Designing an antibody against an acidic face of a haloarchaeal protein

The chemical problem at this site was a surface crowded with aspartate and glutamate. Carboxylates are costly to pull out of water, so a binder must repay that cost with salt bridges, hydrogen bonds or close packing. The target was a glyoxalase/bleomycin resistance protein from Halobacteriales, and the binder was an antibody Fv.

Target: MNLLDGVYETHVDVADLERAMVFYGDTLGLELGRHEQERKIAFYFTGTPRSMLGVWEKADPKQSHFAFRVAEENVDDMLPFLEDRGIEPRAAFGVEPDEPIVHPWMPSATVYFSDPDGNSLELLADLSDDPDPDGQPMPLSEWRERRE

Starting design: VH: EVQLQESGPSLVKPSQTLSLTCSVTGDSVSDGRWSWIRKFPGNKLEYMGYIYNEGYTIYHPSLKSRISITRDTSKNQYYLQLNSVTTEDTATYYCARGILKYWGQGTSVTVSS VL: DIVLTQSPATLSVTPGDSVSLSCRASQSIKSLLHWYQQKSHESPRLLIKYTRRLESGIPSRFSGSGSGTDFTLSINSVETEDFGMYFCQQSYSALRTFGGGTKLEIK

Every structure and outcome here came from computation, and nothing was measured. Numbering is sequential along each chain. Antibody residues are marked heavy-chain or light-chain, and unmarked residues belong to the target. Each candidate was built on the incumbent, the best design so far, and compared with it.

1. The first candidate was heavy-chain N53Y + light-chain R52K. The asparagine had hydrogen-bonded to the Gly94 backbone, and the arginine had formed a salt bridge with Asp84. Predicted affinity fell sharply. No reliable binding geometry emerged, so neither mutation could be singled out.

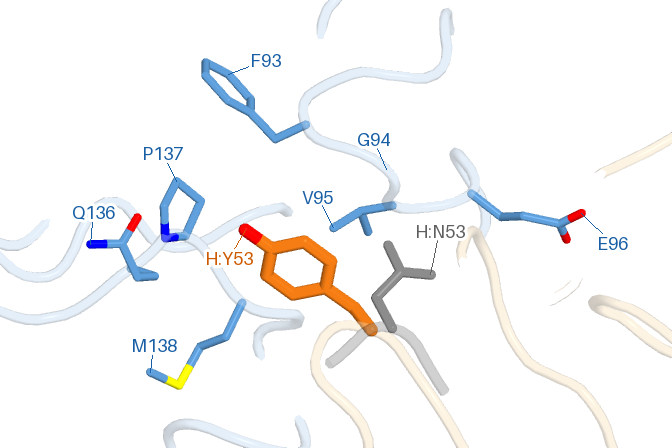
Heavy-chain N53Y is shown near Gly94, Val95 and Glu96, with the old side chain gray, the new one orange and target residues blue. The close-ups each come from a single predicted structure, whose polar contacts are dashed; the description keeps to bonds found in a majority of the models.

2. Next came heavy-chain R33D + R97K with light-chain L32H. The first arginine had paired with Asp98 and Glu99, the second with Glu96, and the leucine had rested against Asp76 and Pro80. The combination was predicted to be strongly deleterious. Its placement was uncertain, although an aspartate facing two carboxylates would plausibly be repelled.

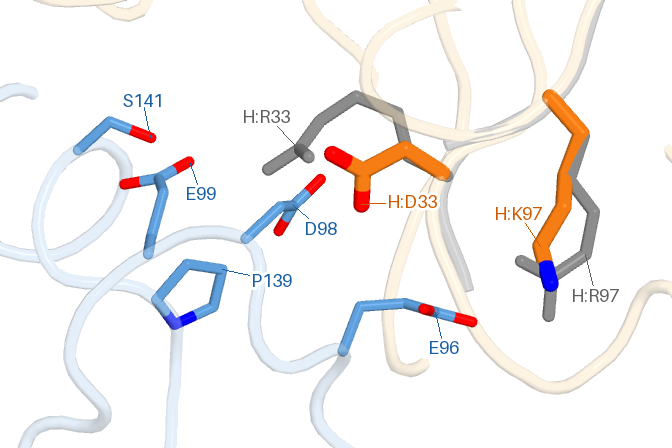
Heavy-chain R33D + R97K is overlaid on the incumbent's pose near Glu96, Asp98 and Glu99.

3. Heavy-chain G32R and light-chain L32H + K49Y replaced a glycine that grazed Glu96, that same leucine, and a framework lysine paired with Glu83. This candidate was expected to be a much weaker binder. Again the complex could not be modelled reliably; losing the lysine's charge or the leucine's packing may have contributed.

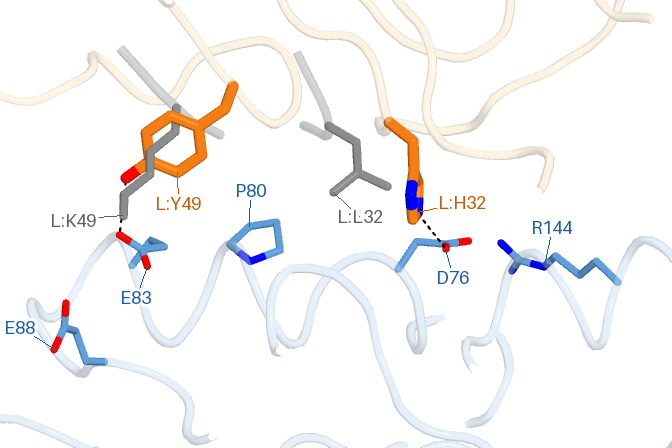
Light-chain L32H + K49Y is shown near Asp76, Pro80 and Glu83.

4. Heavy-chain N53H + G55E changed the asparagine bonded to Gly94 and a glycine with no lasting contact. The pair was predicted to improve binding and became the incumbent. The histidine lay against Val95, the glutamate found no regular partner, and heavy-chain Tyr52 gained a hydrogen bond to Asp98. A compact ring may have suited this uncharged stretch of loop, though the mutations were not separated.

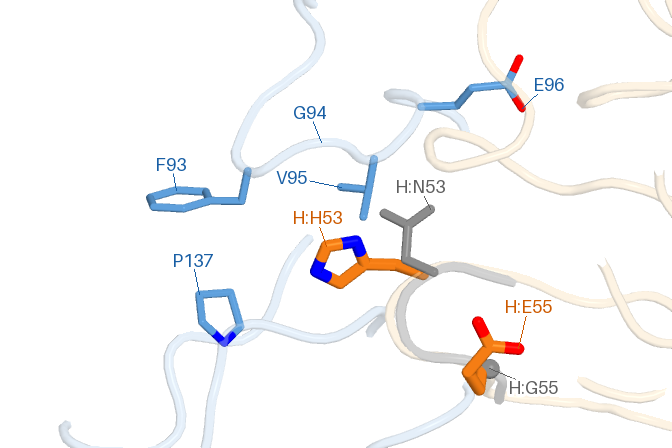
Heavy-chain N53H + G55E is shown with the loop from Phe93 to Glu96.

5. Heavy-chain Y52N + G98R was combined with light-chain S93T. The tyrosine had contacted Val95 and Pro139 and hydrogen-bonded to Asp98 and the Glu96 backbone; the glycine had brushed Glu96 and Asp98, and the serine had no steady partner. Predicted affinity rose, and all three were carried forward. The asparagine hydrogen-bonded to Glu142, while the new arginine and threonine made only glancing contacts. Heavy-chain Arg33 now also reached Glu96 and Pro139, perhaps using room the tyrosine had vacated.

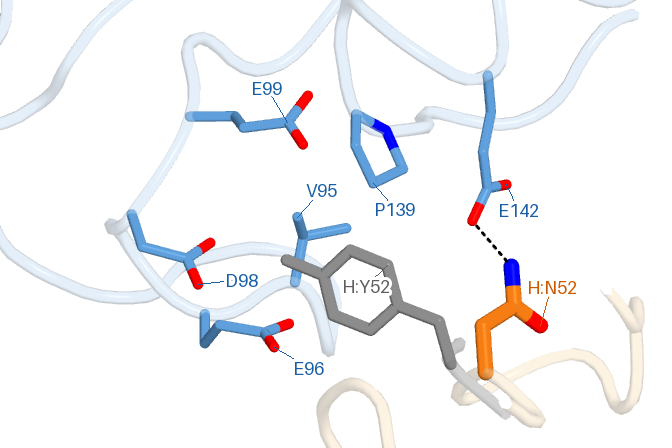
Heavy-chain Y52N is shown among Val95, Glu96, Pro139 and Glu142.

6. Light-chain L32I + Y50R altered the leucine on Asp76 and Pro80 and a tyrosine that covered Leu79, Pro80 and Glu83 while bonding to the Asp98 backbone. The mutations were predicted to impair binding severely. The arginine kept the backbone bond and paired with Glu83, but neither new residue packed on Pro80. An added salt bridge apparently could not replace the fit against this partly nonpolar helix.

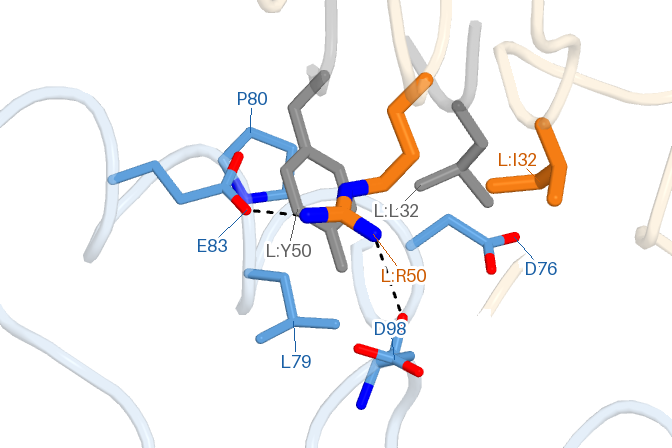
Light-chain L32I + Y50R is shown beside Asp76, Leu79, Pro80 and Glu83.

7. Heavy-chain D31N + light-chain R52K changed an aspartate resting on Gly94 and the arginine paired with Asp84. A weaker binder was expected. The asparagine still touched Gly94, and the lysine kept the salt bridge but lost the packing. Arginine's broad, flat tip may have fitted Asp84 better.

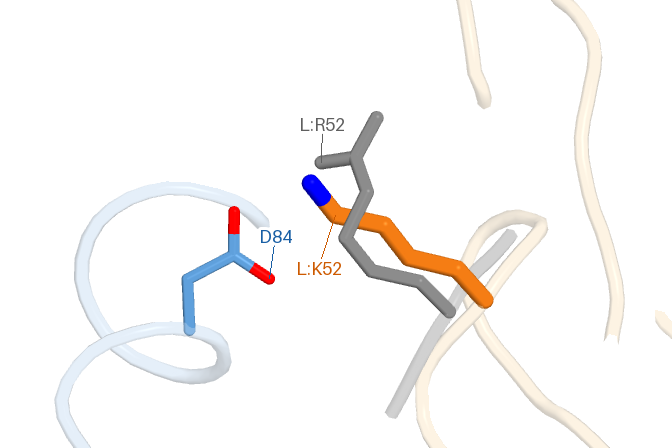
Light-chain R52K is shown with Asp84.

8. In light-chain S31I + A94D, the outgoing serine had touched Pro80 and the alanine Ser141. Predicted affinity dropped steeply. No dependable pose was found, but placing a carboxylate near Glu142 and Glu145 was a plausible liability.

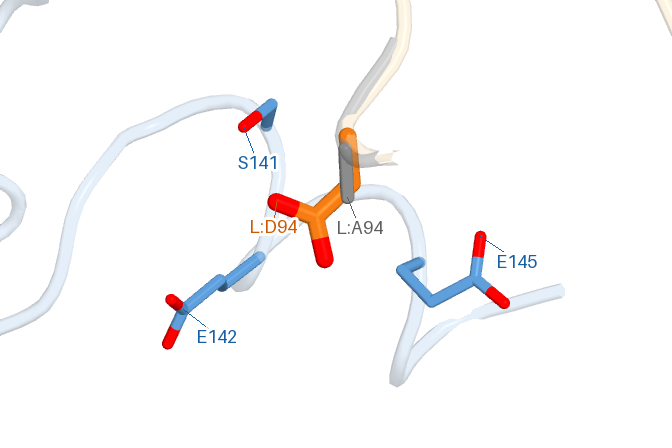
Light-chain A94D is overlaid on the incumbent's pose near Ser141, Glu142 and Glu145.

9. Light-chain S31I + Y50N + Y92F replaced the serine on Pro80, the tyrosine spanning Leu79, Pro80 and Glu83, and another tyrosine on Asp76. The set was predicted to be highly deleterious. The isoleucine contacted Pro80 and Glu83 and the phenylalanine stayed on Asp76, but the asparagine only skimmed Glu83, and light-chain Leu32 lost its packing. As in candidate 6, removing the ring over the helix was a likely cause.

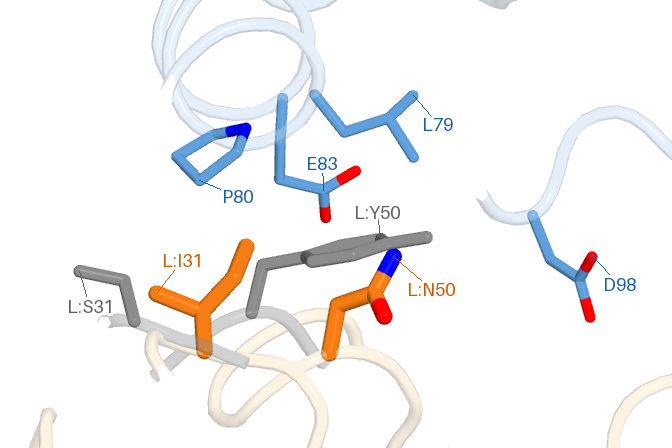
Light-chain S31I + Y50N is shown near Leu79, Pro80, Glu83 and Asp98.

10. Heavy-chain Y56H accompanied light-chain R52K + T93V. The tyrosine had lain against Glu142 and Arg146, the arginine had engaged Asp84, and the threonine had grazed Ser141. This was expected to be a far weaker binder. The valine reached Arg144 and Glu145, but neither the histidine nor the lysine held a contact, suggesting that footholds on two helices had been given up.

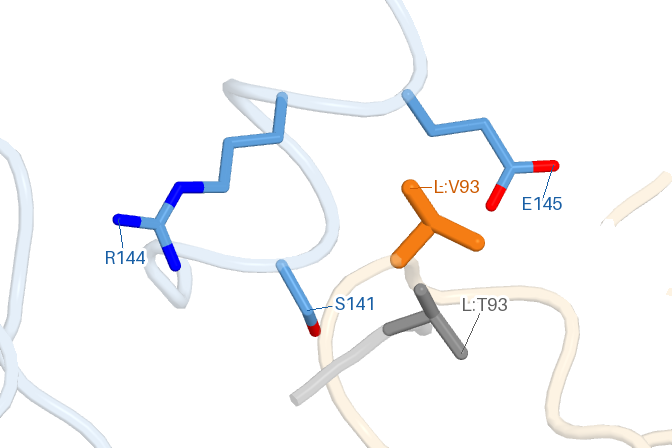
Light-chain T93V is shown with Ser141, Arg144 and Glu145.

11. Heavy-chain G32L + R97V changed a glycine whose backbone bonded to that of Gly94 and an arginine now only brushing Glu96. Predicted affinity fell. The leucine preserved the backbone bond and packed on Glu96, whereas the valine made no steady contact. Even a loosely held positive charge may have been useful near this acidic loop.

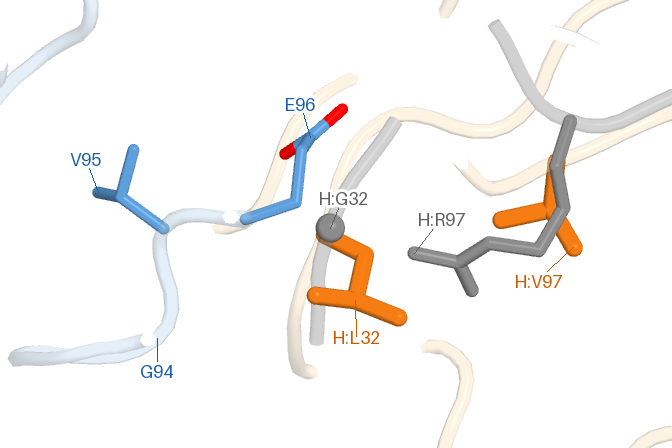
Heavy-chain G32L + R97V is shown beside Gly94, Val95 and Glu96.

12. Heavy-chain D31N returned, now with light-chain R53T. The aspartate had touched Gly94, and the arginine had held Glu83 through packing, a salt bridge and a backbone hydrogen bond. The pair was predicted to be beneficial, giving a new incumbent. The asparagine stayed on Gly94 and the threonine kept only the packing, while heavy-chain Arg97 and Arg98 settled against Glu96 in place of heavy-chain Arg33. Removing a negative charge near that loop may have helped, which would point to light-chain R52K as the trouble in candidate 7.

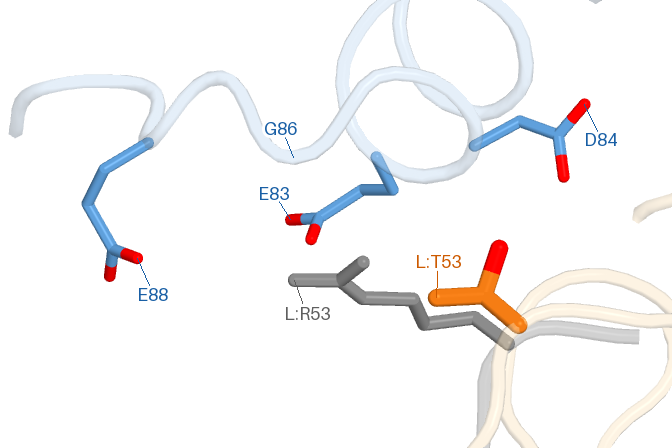
Light-chain R53T is shown near Glu83, Asp84 and Glu88.

13. Light-chain T53A + Y92R replaced the threonine on Glu83 and the tyrosine on Asp76. These mutations were predicted to impair binding. The alanine still touched Glu83, and the arginine paired with Asp76 but also approached Arg144. Repulsion there may have offset the new salt bridge.

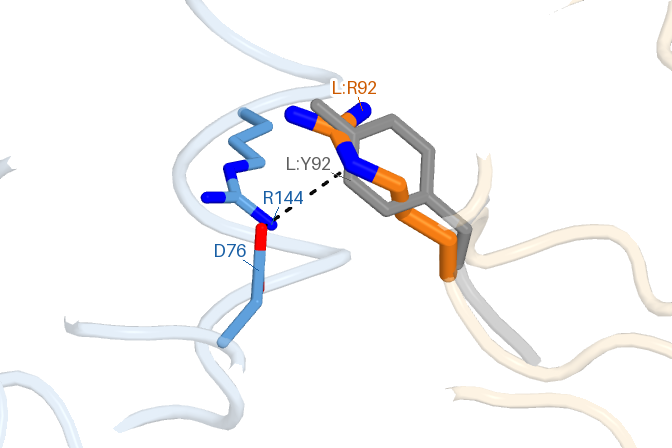
Light-chain Y92R is shown with Asp76 and Arg144.

14. Heavy-chain N31E joined light-chain R52K + Y92R, changing the asparagine on Gly94, an arginine now just grazing Asp84, and the tyrosine on Asp76. Predicted affinity fell a long way. Both new basic residues formed salt bridges, but the arginine again sat near Arg144, and the glutamate hardly reached Gly94. Like charges at both places could have outweighed the new pairings.

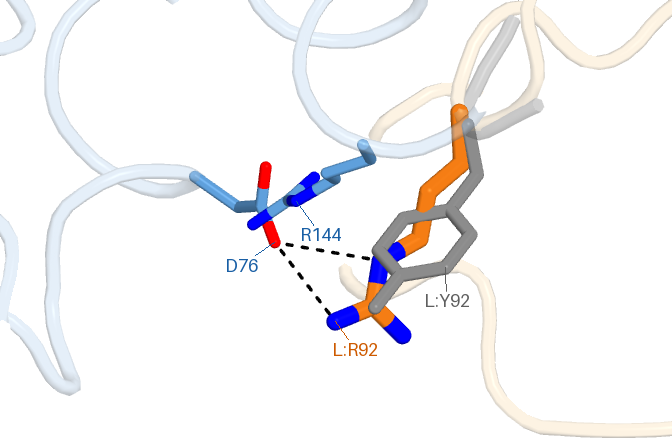
Light-chain Y92R is drawn alongside Asp76 and Arg144.

15. Heavy-chain N31E + R33W was combined with light-chain A94L. The asparagine had touched Gly94, the arginine had paired with Asp98 and Glu99 and packed on Pro139, and the alanine had met Ser141. The candidate was predicted to be strongly deleterious. The tryptophan covered Val95, Glu96 and Pro139, the leucine spread onto Glu142 and Glu145, and the glutamate lost contact. Extra packing probably could not make up for the missing salt bridges.

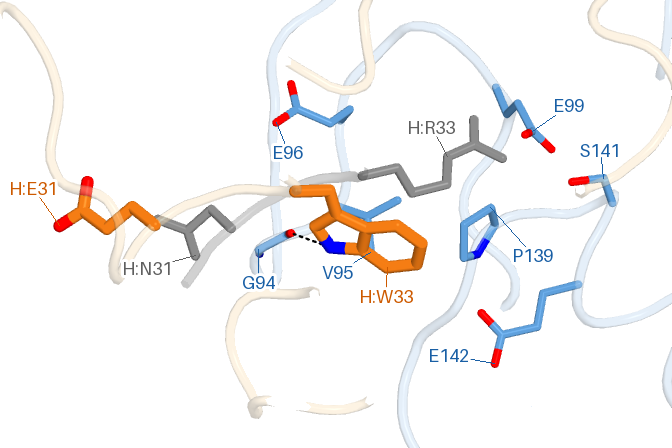
Heavy-chain N31E + R33W is shown near Gly94, Glu96, Glu99 and Pro139.

The best design overall was candidate 12, expected to be a much stronger binder than the start, with a confidently modelled interface. It carried heavy-chain D31N + Y52N + N53H + G55E + G98R and light-chain R53T + S93T.

Final design: VH: EVQLQESGPSLVKPSQTLSLTCSVTGDSVSNGRWSWIRKFPGNKLEYMGYINHEEYTIYHPSLKSRISITRDTSKNQYYLQLNSVTTEDTATYYCARRILKYWGQGTSVTVSS VL: DIVLTQSPATLSVTPGDSVSLSCRASQSIKSLLHWYQQKSHESPRLLIKYTRTLESGIPSRFSGSGSGTDFTLSINSVETEDFGMYFCQQSYTALRTFGGGTKLEIK

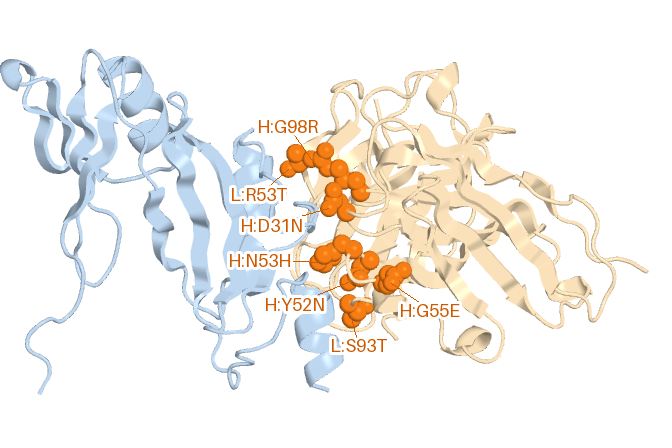
The final complex is shown with the target pale blue, the binder pale orange and side chains that differ from the start as orange spheres.

Because mutations always came in groups, the lessons for single positions remained inferences. The predictions favored positive charge at the acidic loops: heavy-chain Arg33 on Asp98 and Glu99, heavy-chain Arg97 on Glu96, heavy-chain Arg98 on Glu88, and light-chain Arg96 on Glu99. At the helix around Pro80 they favored packing by light-chain Leu32, Tyr50 and Tyr92, with light-chain Lys49 pairing with Glu83 and a small threonine sufficing at light-chain position 53. Neutral polar residues, heavy-chain Asn31 and His53, suited Gly94 and Val95, while Glu142 took a hydrogen bond from heavy-chain Asn52 and packing from heavy-chain Tyr56.

The predictions disfavored acids at heavy-chain positions 31 and 33 or light-chain position 94, lysine in place of light-chain Arg52, and arginine close to Arg144. Even on so acidic a surface, they argued against trading a well-seated aromatic ring for another salt bridge.